# Substitutions in a minibinder against the IRAK4 death domain

The target was the death domain of human interleukin-1 receptor-associated kinase 4 (IRAK4).

Target sequence: RKLSDFIDPQEGWKKLAVAIKKPSGDDRYNQFHIRRFEALLQTGKSPTSELLFDWGTTNCTVGDLVDLLIQNEFFAPASLLLPDA

Starting binder: PSPGEVAAARQRLLNFYFSVRAAPGRTLLSDFLNAEERLFAEVREEMGDDEAGDALIDEAVEIVRSN

Predicted starting complex, target first:
């Protein structure tokens, strides 16, 4: 997955994970979730991929992802999904 | 694969990302992720190996990001 190539380095996926909020405004992912995503590195899997698939089960949109990426200064992956990112 | 087949696969990759970019607020993240995985698998199969497929995917991604 191409987004993971931009986000997995230097633990960028953690920054995104803590930025994702529930509709209530509370954090969606706590430190136990983040530890489980991090454990995927030991299996050669992408924490970003697992985070995004899990977040996708909440019926968020690609627009929500792009907004999150821009807010957290992930402009390179955002540019894949928006022309002016 | 023939040059025509490579060009067709490249165009499918470009069309996919440009169509999502046209309406990101109308595309579910889950649908995007599943469609992307399926498209990549198809490109890899069409190219005959994963390295050739991934190289074409990387090329297409850079074209999209530059436009």
């Amino acid at each position: 997955r191409k987004l993971s190539d931009f986000i997995d380095p230097q633990e960028g996926w953690k920054k995104l994970a803590v930025a994702i909020k529930k509709p209530s405004g509370d954090d969606r992912y706590n430190q136990f979730h983040i530890r489980r995503f991090e454990a995927l590195l030991q299996t050669g899997k992408s924490p970003t991929s697992e985070l995004l698939f899990d977040w996708g089960t909440t019926n968020c949109t690609v627009g929500d992802l792009v907004d999150l990426l821009i807010q957290n200064e992930f402009f390179a992956p955002a540019s894949l999904l928006l022309p002016d990112a | 694969p023939s040059p025509g087949e490579v060009a067709a696969a490249r165009q499918r990759l470009l069309n996919f990302y440009f169509s999502v970019r046209a309406a990101p607020g109308r595309t579910l993240l889950s649908d995007f992720l599943n469609a992307e995985e399926r498209l990549f698998a198809e490109v890899r199969e069409e190219m005959g190996d994963d390295e050739a497929g991934d190289a074409l995917i990387d090329e297409a991604v850079e074209i999209v990001r530059s436009n």

All structures and binding effects described here came from computational predictions rather than measurements.

## p.Phe32Gln

In the starting binder, the first parent, Phe32 of helix 2 rested against the target's Val62 and Leu81. Following p.Phe32Gln, the binder was predicted to bind about as tightly as before. Glutamine kept the Val62 contact but lost Leu81, suggesting that the aromatic ring was dispensable. The parent stayed unchanged.

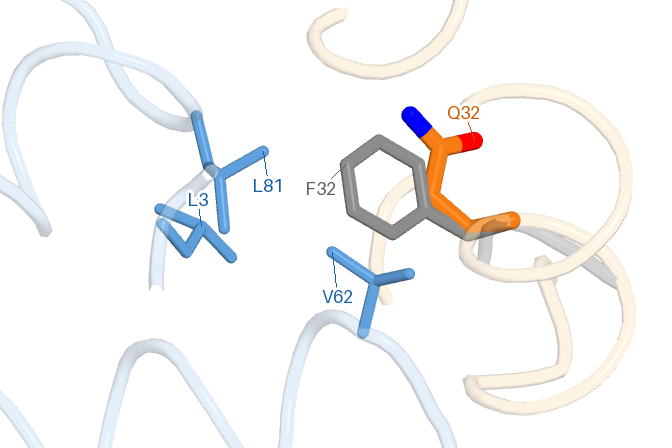
The p.Phe32Gln site, with the old side chain in gray, the new one in orange and target residues Leu3, Val62 and Leu81 in blue. In every panel, a dashed line is a polar contact in that particular model; the discussion ignores those that don't recur across predictions.

## p.Leu33His

Next along helix 2, Leu33 touched the target's Arg1, Leu52 and Phe53. The p.Leu33His mutant's predicted engagement with the target faded, and it was dropped. Histidine only grazed the target's Ser49 and Phe53, so its polar ring was probably a poor replacement for leucine on this hydrophobic patch.

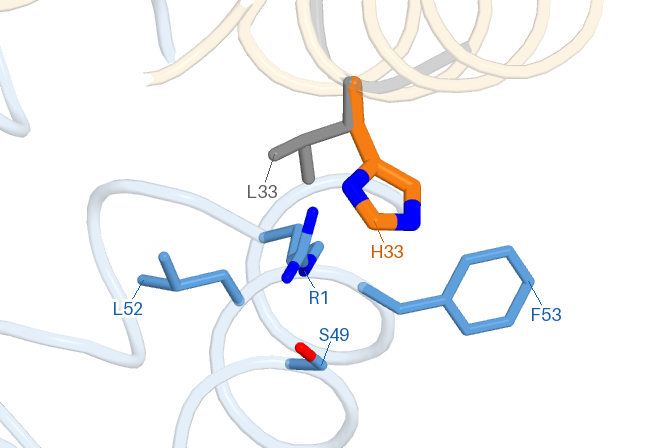
Binder substitution p.Leu33His beside target Arg1, Ser49, Leu52 and Phe53.

## p.Pro24Ala

Pro24, in the loop between binder helices 1 and 2, lay against target Val62 and formed backbone-to-backbone hydrogen bonds with Val62 and Gly63. The p.Pro24Ala change left predicted affinity essentially unaltered and was not kept. Alanine preserved all these contacts, which apparently did not depend on the proline ring.

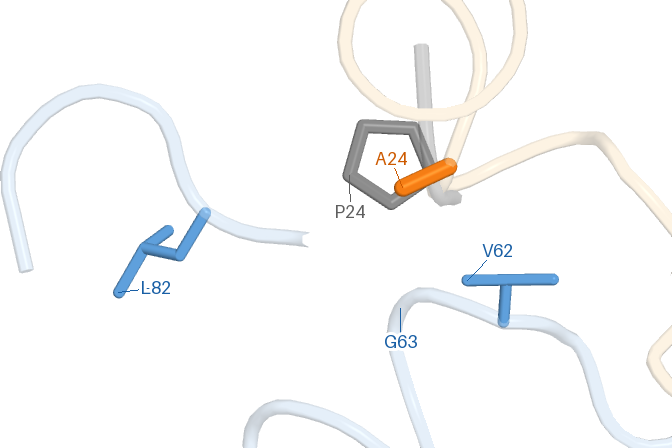
The p.Pro24Ala site with target Val62, Gly63 and Leu82.

## p.Leu29Met

Leu29 of helix 2 nestled among the target's Trp55, Gly56, Cys60 and Leu65, with a backbone hydrogen bond to Cys60. After p.Leu29Met, the binder was expected to hold the target about as tightly as the parent did. Methionine kept the hydrogen bond and traded Gly56 for target Leu52, suggesting that either hydrophobic side chain could fill the site. Leucine stayed.

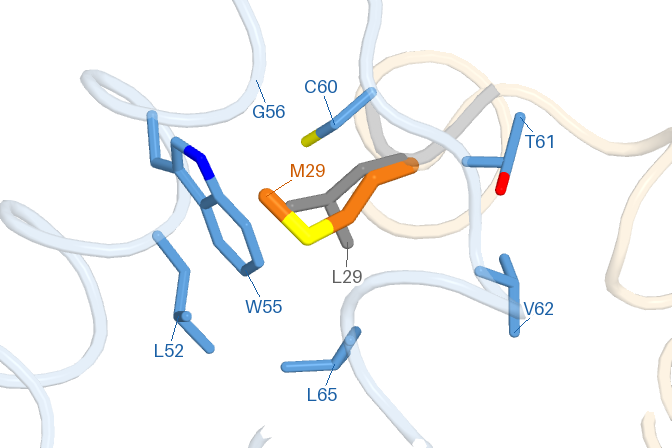
Binder substitution p.Leu29Met among target residues including Leu52, Trp55, Gly56, Cys60 and Leu65.

## p.Leu33Phe

This substitution returned to binder Leu33 and its contacts with target Arg1, Leu52 and Phe53. Modelled engagement remained steady for the p.Leu33Phe mutant, which was not carried forward. Phenylalanine lost Arg1 but, unlike histidine, stayed against Leu52 and Phe53. A ring therefore seemed acceptable here, provided it was hydrophobic.

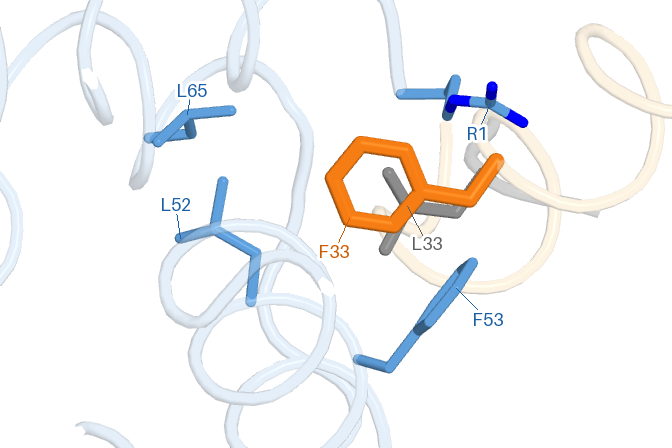
The p.Leu33Phe site with target Arg1, Leu52, Phe53 and Leu65.

## p.Phe32Met

The parent still carried Phe32 against the target's Val62 and Leu81. The p.Phe32Met change slightly increased predicted affinity, and this mutant became the parent.

Methionine retained only Val62. Elsewhere, binder Arg21 exchanged its packing against target Leu80 for hydrogen bonds to the backbone of Ser79 and Leu80, and binder Glu37 lost its salt bridge to target Arg1. The same shifts had accompanied glutamine, so the contacts did not explain the gain. Possibly a side chain both flexible and nonpolar suited the spot a little better.

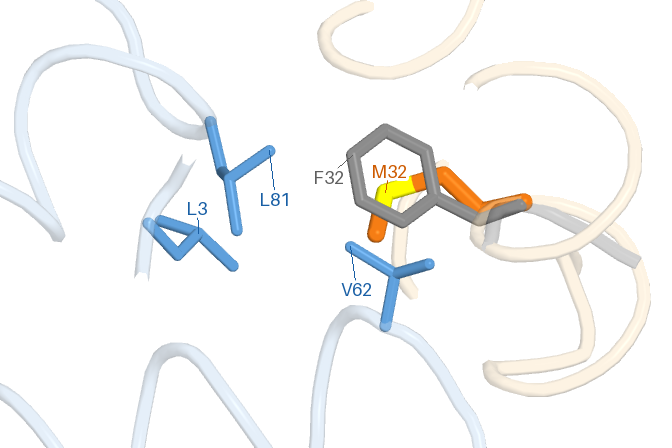
Binder substitution p.Phe32Met near target Leu3, Val62 and Leu81.

## p.Asn34Arg

Asn34, on helix 2, made only glancing contact with the target's Phe53. With p.Asn34Arg, the binder was predicted to bind about as tightly as its new parent. Arginine likewise just brushed Phe53, and its added length and charge apparently found no partner. The substitution was set aside.

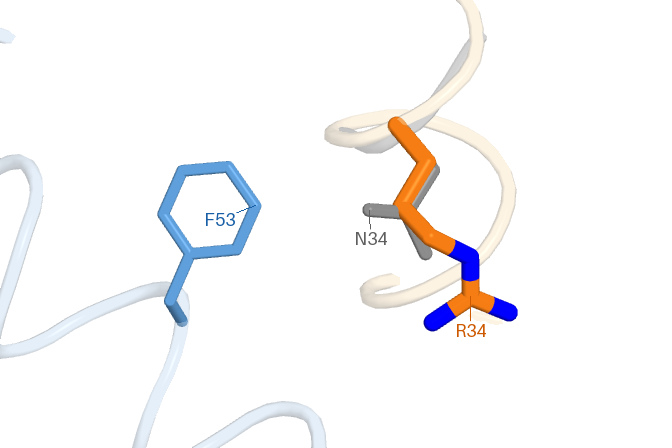
The p.Asn34Arg site next to target Phe53.

## p.Thr27Ile

Thr27, in the binder's loop, touched target Val62 and shared a backbone hydrogen bond with it. The p.Thr27Ile mutant's computed engagement held steady, so threonine stayed. Isoleucine made the same contacts, suggesting that the threonine hydroxyl contributed little to the interface.

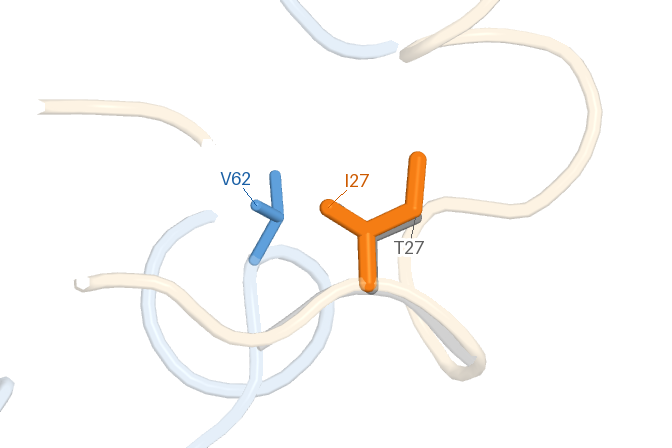
Binder substitution p.Thr27Ile beside target Val62.

## p.Arg21Trp

From helix 1, Arg21 hydrogen-bonded to the backbone of target Ser79 and Leu80 and stretched along Leu81, Leu82 and Pro83. The p.Arg21Trp change decreased predicted affinity and was discarded.

Tryptophan kept the packing and the Leu80 bond but lost the bond to Ser79. Contacts also disappeared between binder Val20 and target Val62, binder Leu33 and target Phe53, and binder Arg65 and target Ala76. Arginine's flexible chain and multiple hydrogen-bond donors suit the exposed carbonyls at a helix end, whereas the rigid indole may have unsettled the wider fit.

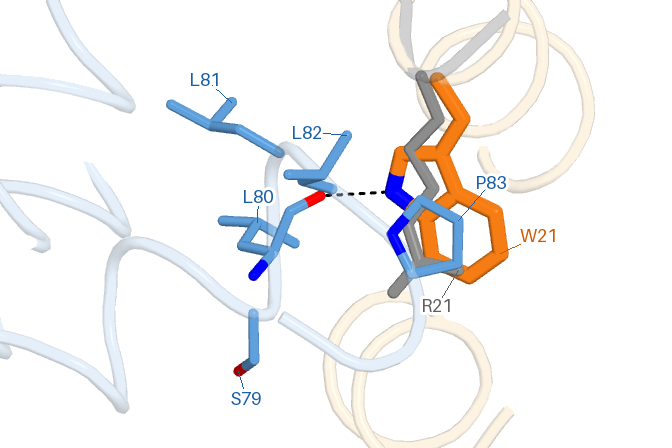
The p.Arg21Trp site along target Ser79, Leu80, Leu81, Leu82 and Pro83.

## p.Leu28Phe

Binder loop residue Leu28 leaned on the target's Asn59. Following p.Leu28Phe, binding was expected to be about as tight as the parent's, and leucine was retained. Phenylalanine also reached just Asn59, a polar neighbor that probably offered little to a larger hydrophobic group.

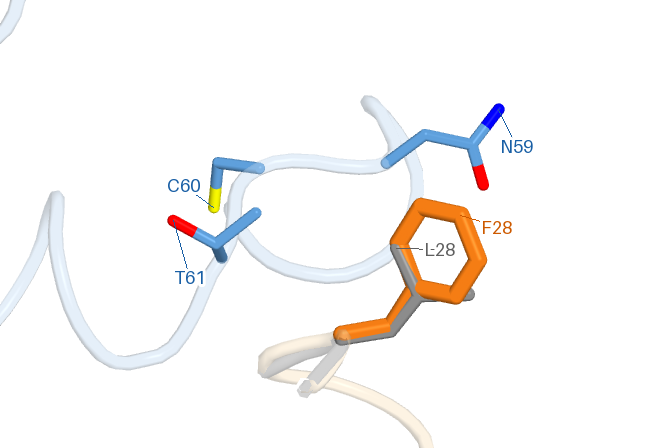
Binder substitution p.Leu28Phe with target Asn59, Cys60 and Thr61.

## p.Thr27Phe

Binder Thr27, with its packing and backbone bond to target Val62, was next replaced by phenylalanine. This mutant's predicted engagement stayed level, and the parent stood. Both Val62 interactions survived, again pointing to a mainly backbone role. Binder Arg21 swapped its hydrogen bonds to target Ser79 and Leu80 for one to Leu82 and a salt bridge with Asp84, with no evident net benefit.

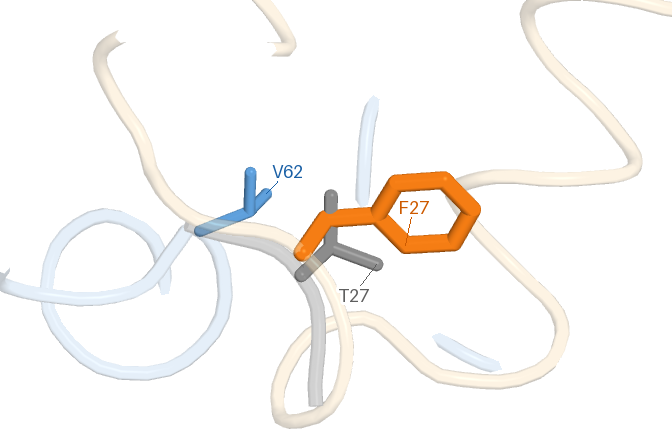
The p.Thr27Phe site against target Val62.

## p.Tyr17Ile

Tyr17 of helix 1 sat against the target's Leu80. The p.Tyr17Ile change increased predicted affinity, and Ile17 joined Met32 in the parent.

Isoleucine itself hardly reached Leu80, but new packing appeared between binder Arg21 and target Leu80, binder Met32 and target Leu3, and binder Glu36 and target Lys2. Meanwhile, binder Arg65 lost its packing against target Phe6 and its hydrogen bonds to Ala76 and Ser79. Removing the bulky tyrosine may have let the surfaces settle together differently, making the benefit indirect.

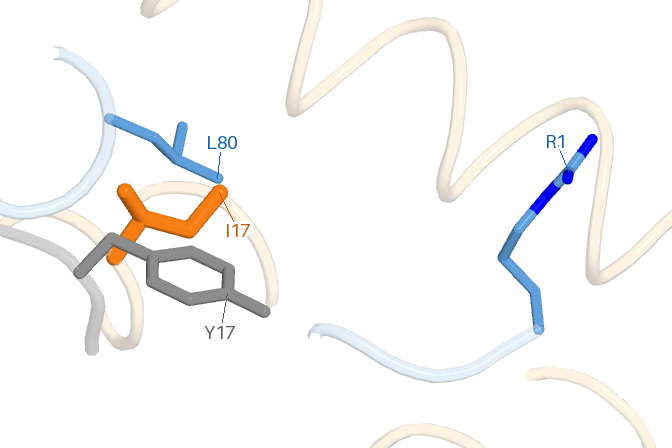
Binder substitution p.Tyr17Ile with target Arg1 and Leu80.

## p.Thr27Ile alongside Ile17

In the updated parent, Thr27 still met target Val62 through packing and a backbone hydrogen bond. After p.Thr27Ile, the binder was once more predicted to bind about as tightly as its parent. Isoleucine reproduced both interactions, so the position seemed just as tolerant in this background. The substitution was not adopted.

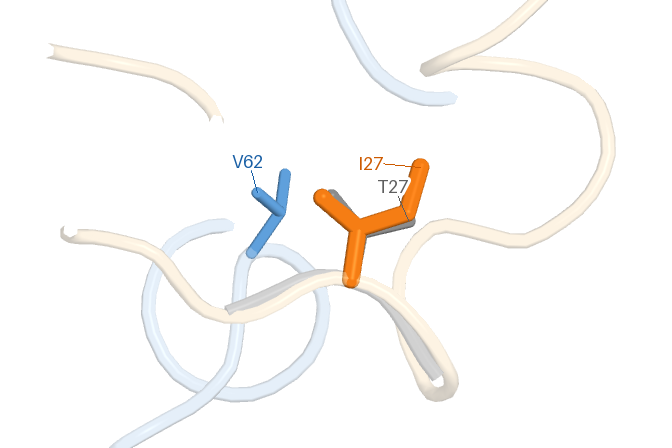
The p.Thr27Ile site and neighboring target Val62.

## p.Arg65Met

Arg65, on helix 3, now only skimmed the target's Phe6, Ala76, Pro77 and Leu80. The p.Arg65Met mutant's predicted engagement intensified, and the substitution was kept. Methionine settled against Ala76 and Leu80 with no contact changes elsewhere. Since arginine had already lost its hydrogen bonds, an uncharged, hydrophobic chain was probably a better match for this nonpolar surface.

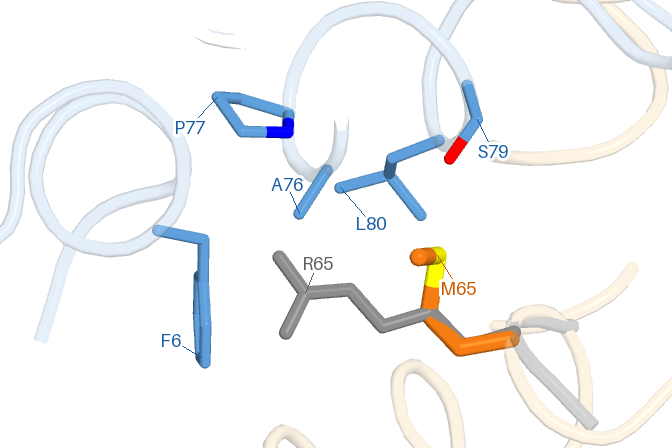
Binder substitution p.Arg65Met among target Phe6, Ala76, Pro77, Ser79 and Leu80.

## The final design: p.Tyr17Ile/p.Phe32Met/p.Arg65Met

The best design carried these three substitutions. It was predicted to bind far better than the starting binder, and its interface was modelled with confidence.

Final binder: PSPGEVAAARQRLLNFIFSVRAAPGRTLLSDMLNAEERLFAEVREEMGDDEAGDALIDEAVEIVMSN

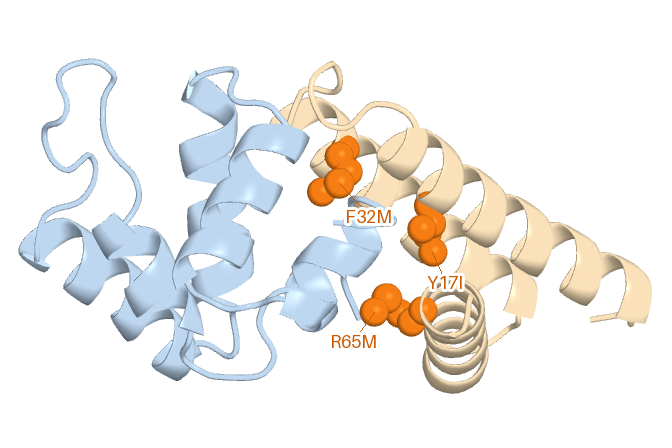
The final complex, with the target in pale blue, the binder in pale orange and the side chains from p.Tyr17Ile/p.Phe32Met/p.Arg65Met as orange spheres.

## What this target wants from a binder

The predictions favored backbone pairing surrounded by hydrophobic packing. Binder positions 24, 27 and 29 hydrogen-bonded to the target backbone at Cys60, Val62 and Gly63, and those bonds survived every replacement tried there. Leucine or methionine served at 29, against target Trp55, and leucine or phenylalanine at 33, against target Leu52 and Phe53. Methionine had a slight edge at 32, beside target Val62.

Around target Leu80, the predictions favored arginine at binder position 21 to reach the backbone, and isoleucine over tyrosine at 17. Methionine was preferred at 65, although it was tried only with Ile17 present. In the final model, binder Glu37 and Asp58 also formed salt bridges with target Lys2 and Arg1, respectively, but neither acid was varied.

The substitutions to avoid, by these predictions, were polar histidine at 33 and bulky tryptophan at 21. Larger side chains at 27, 28 and 34 were tolerated but brought no predicted gain.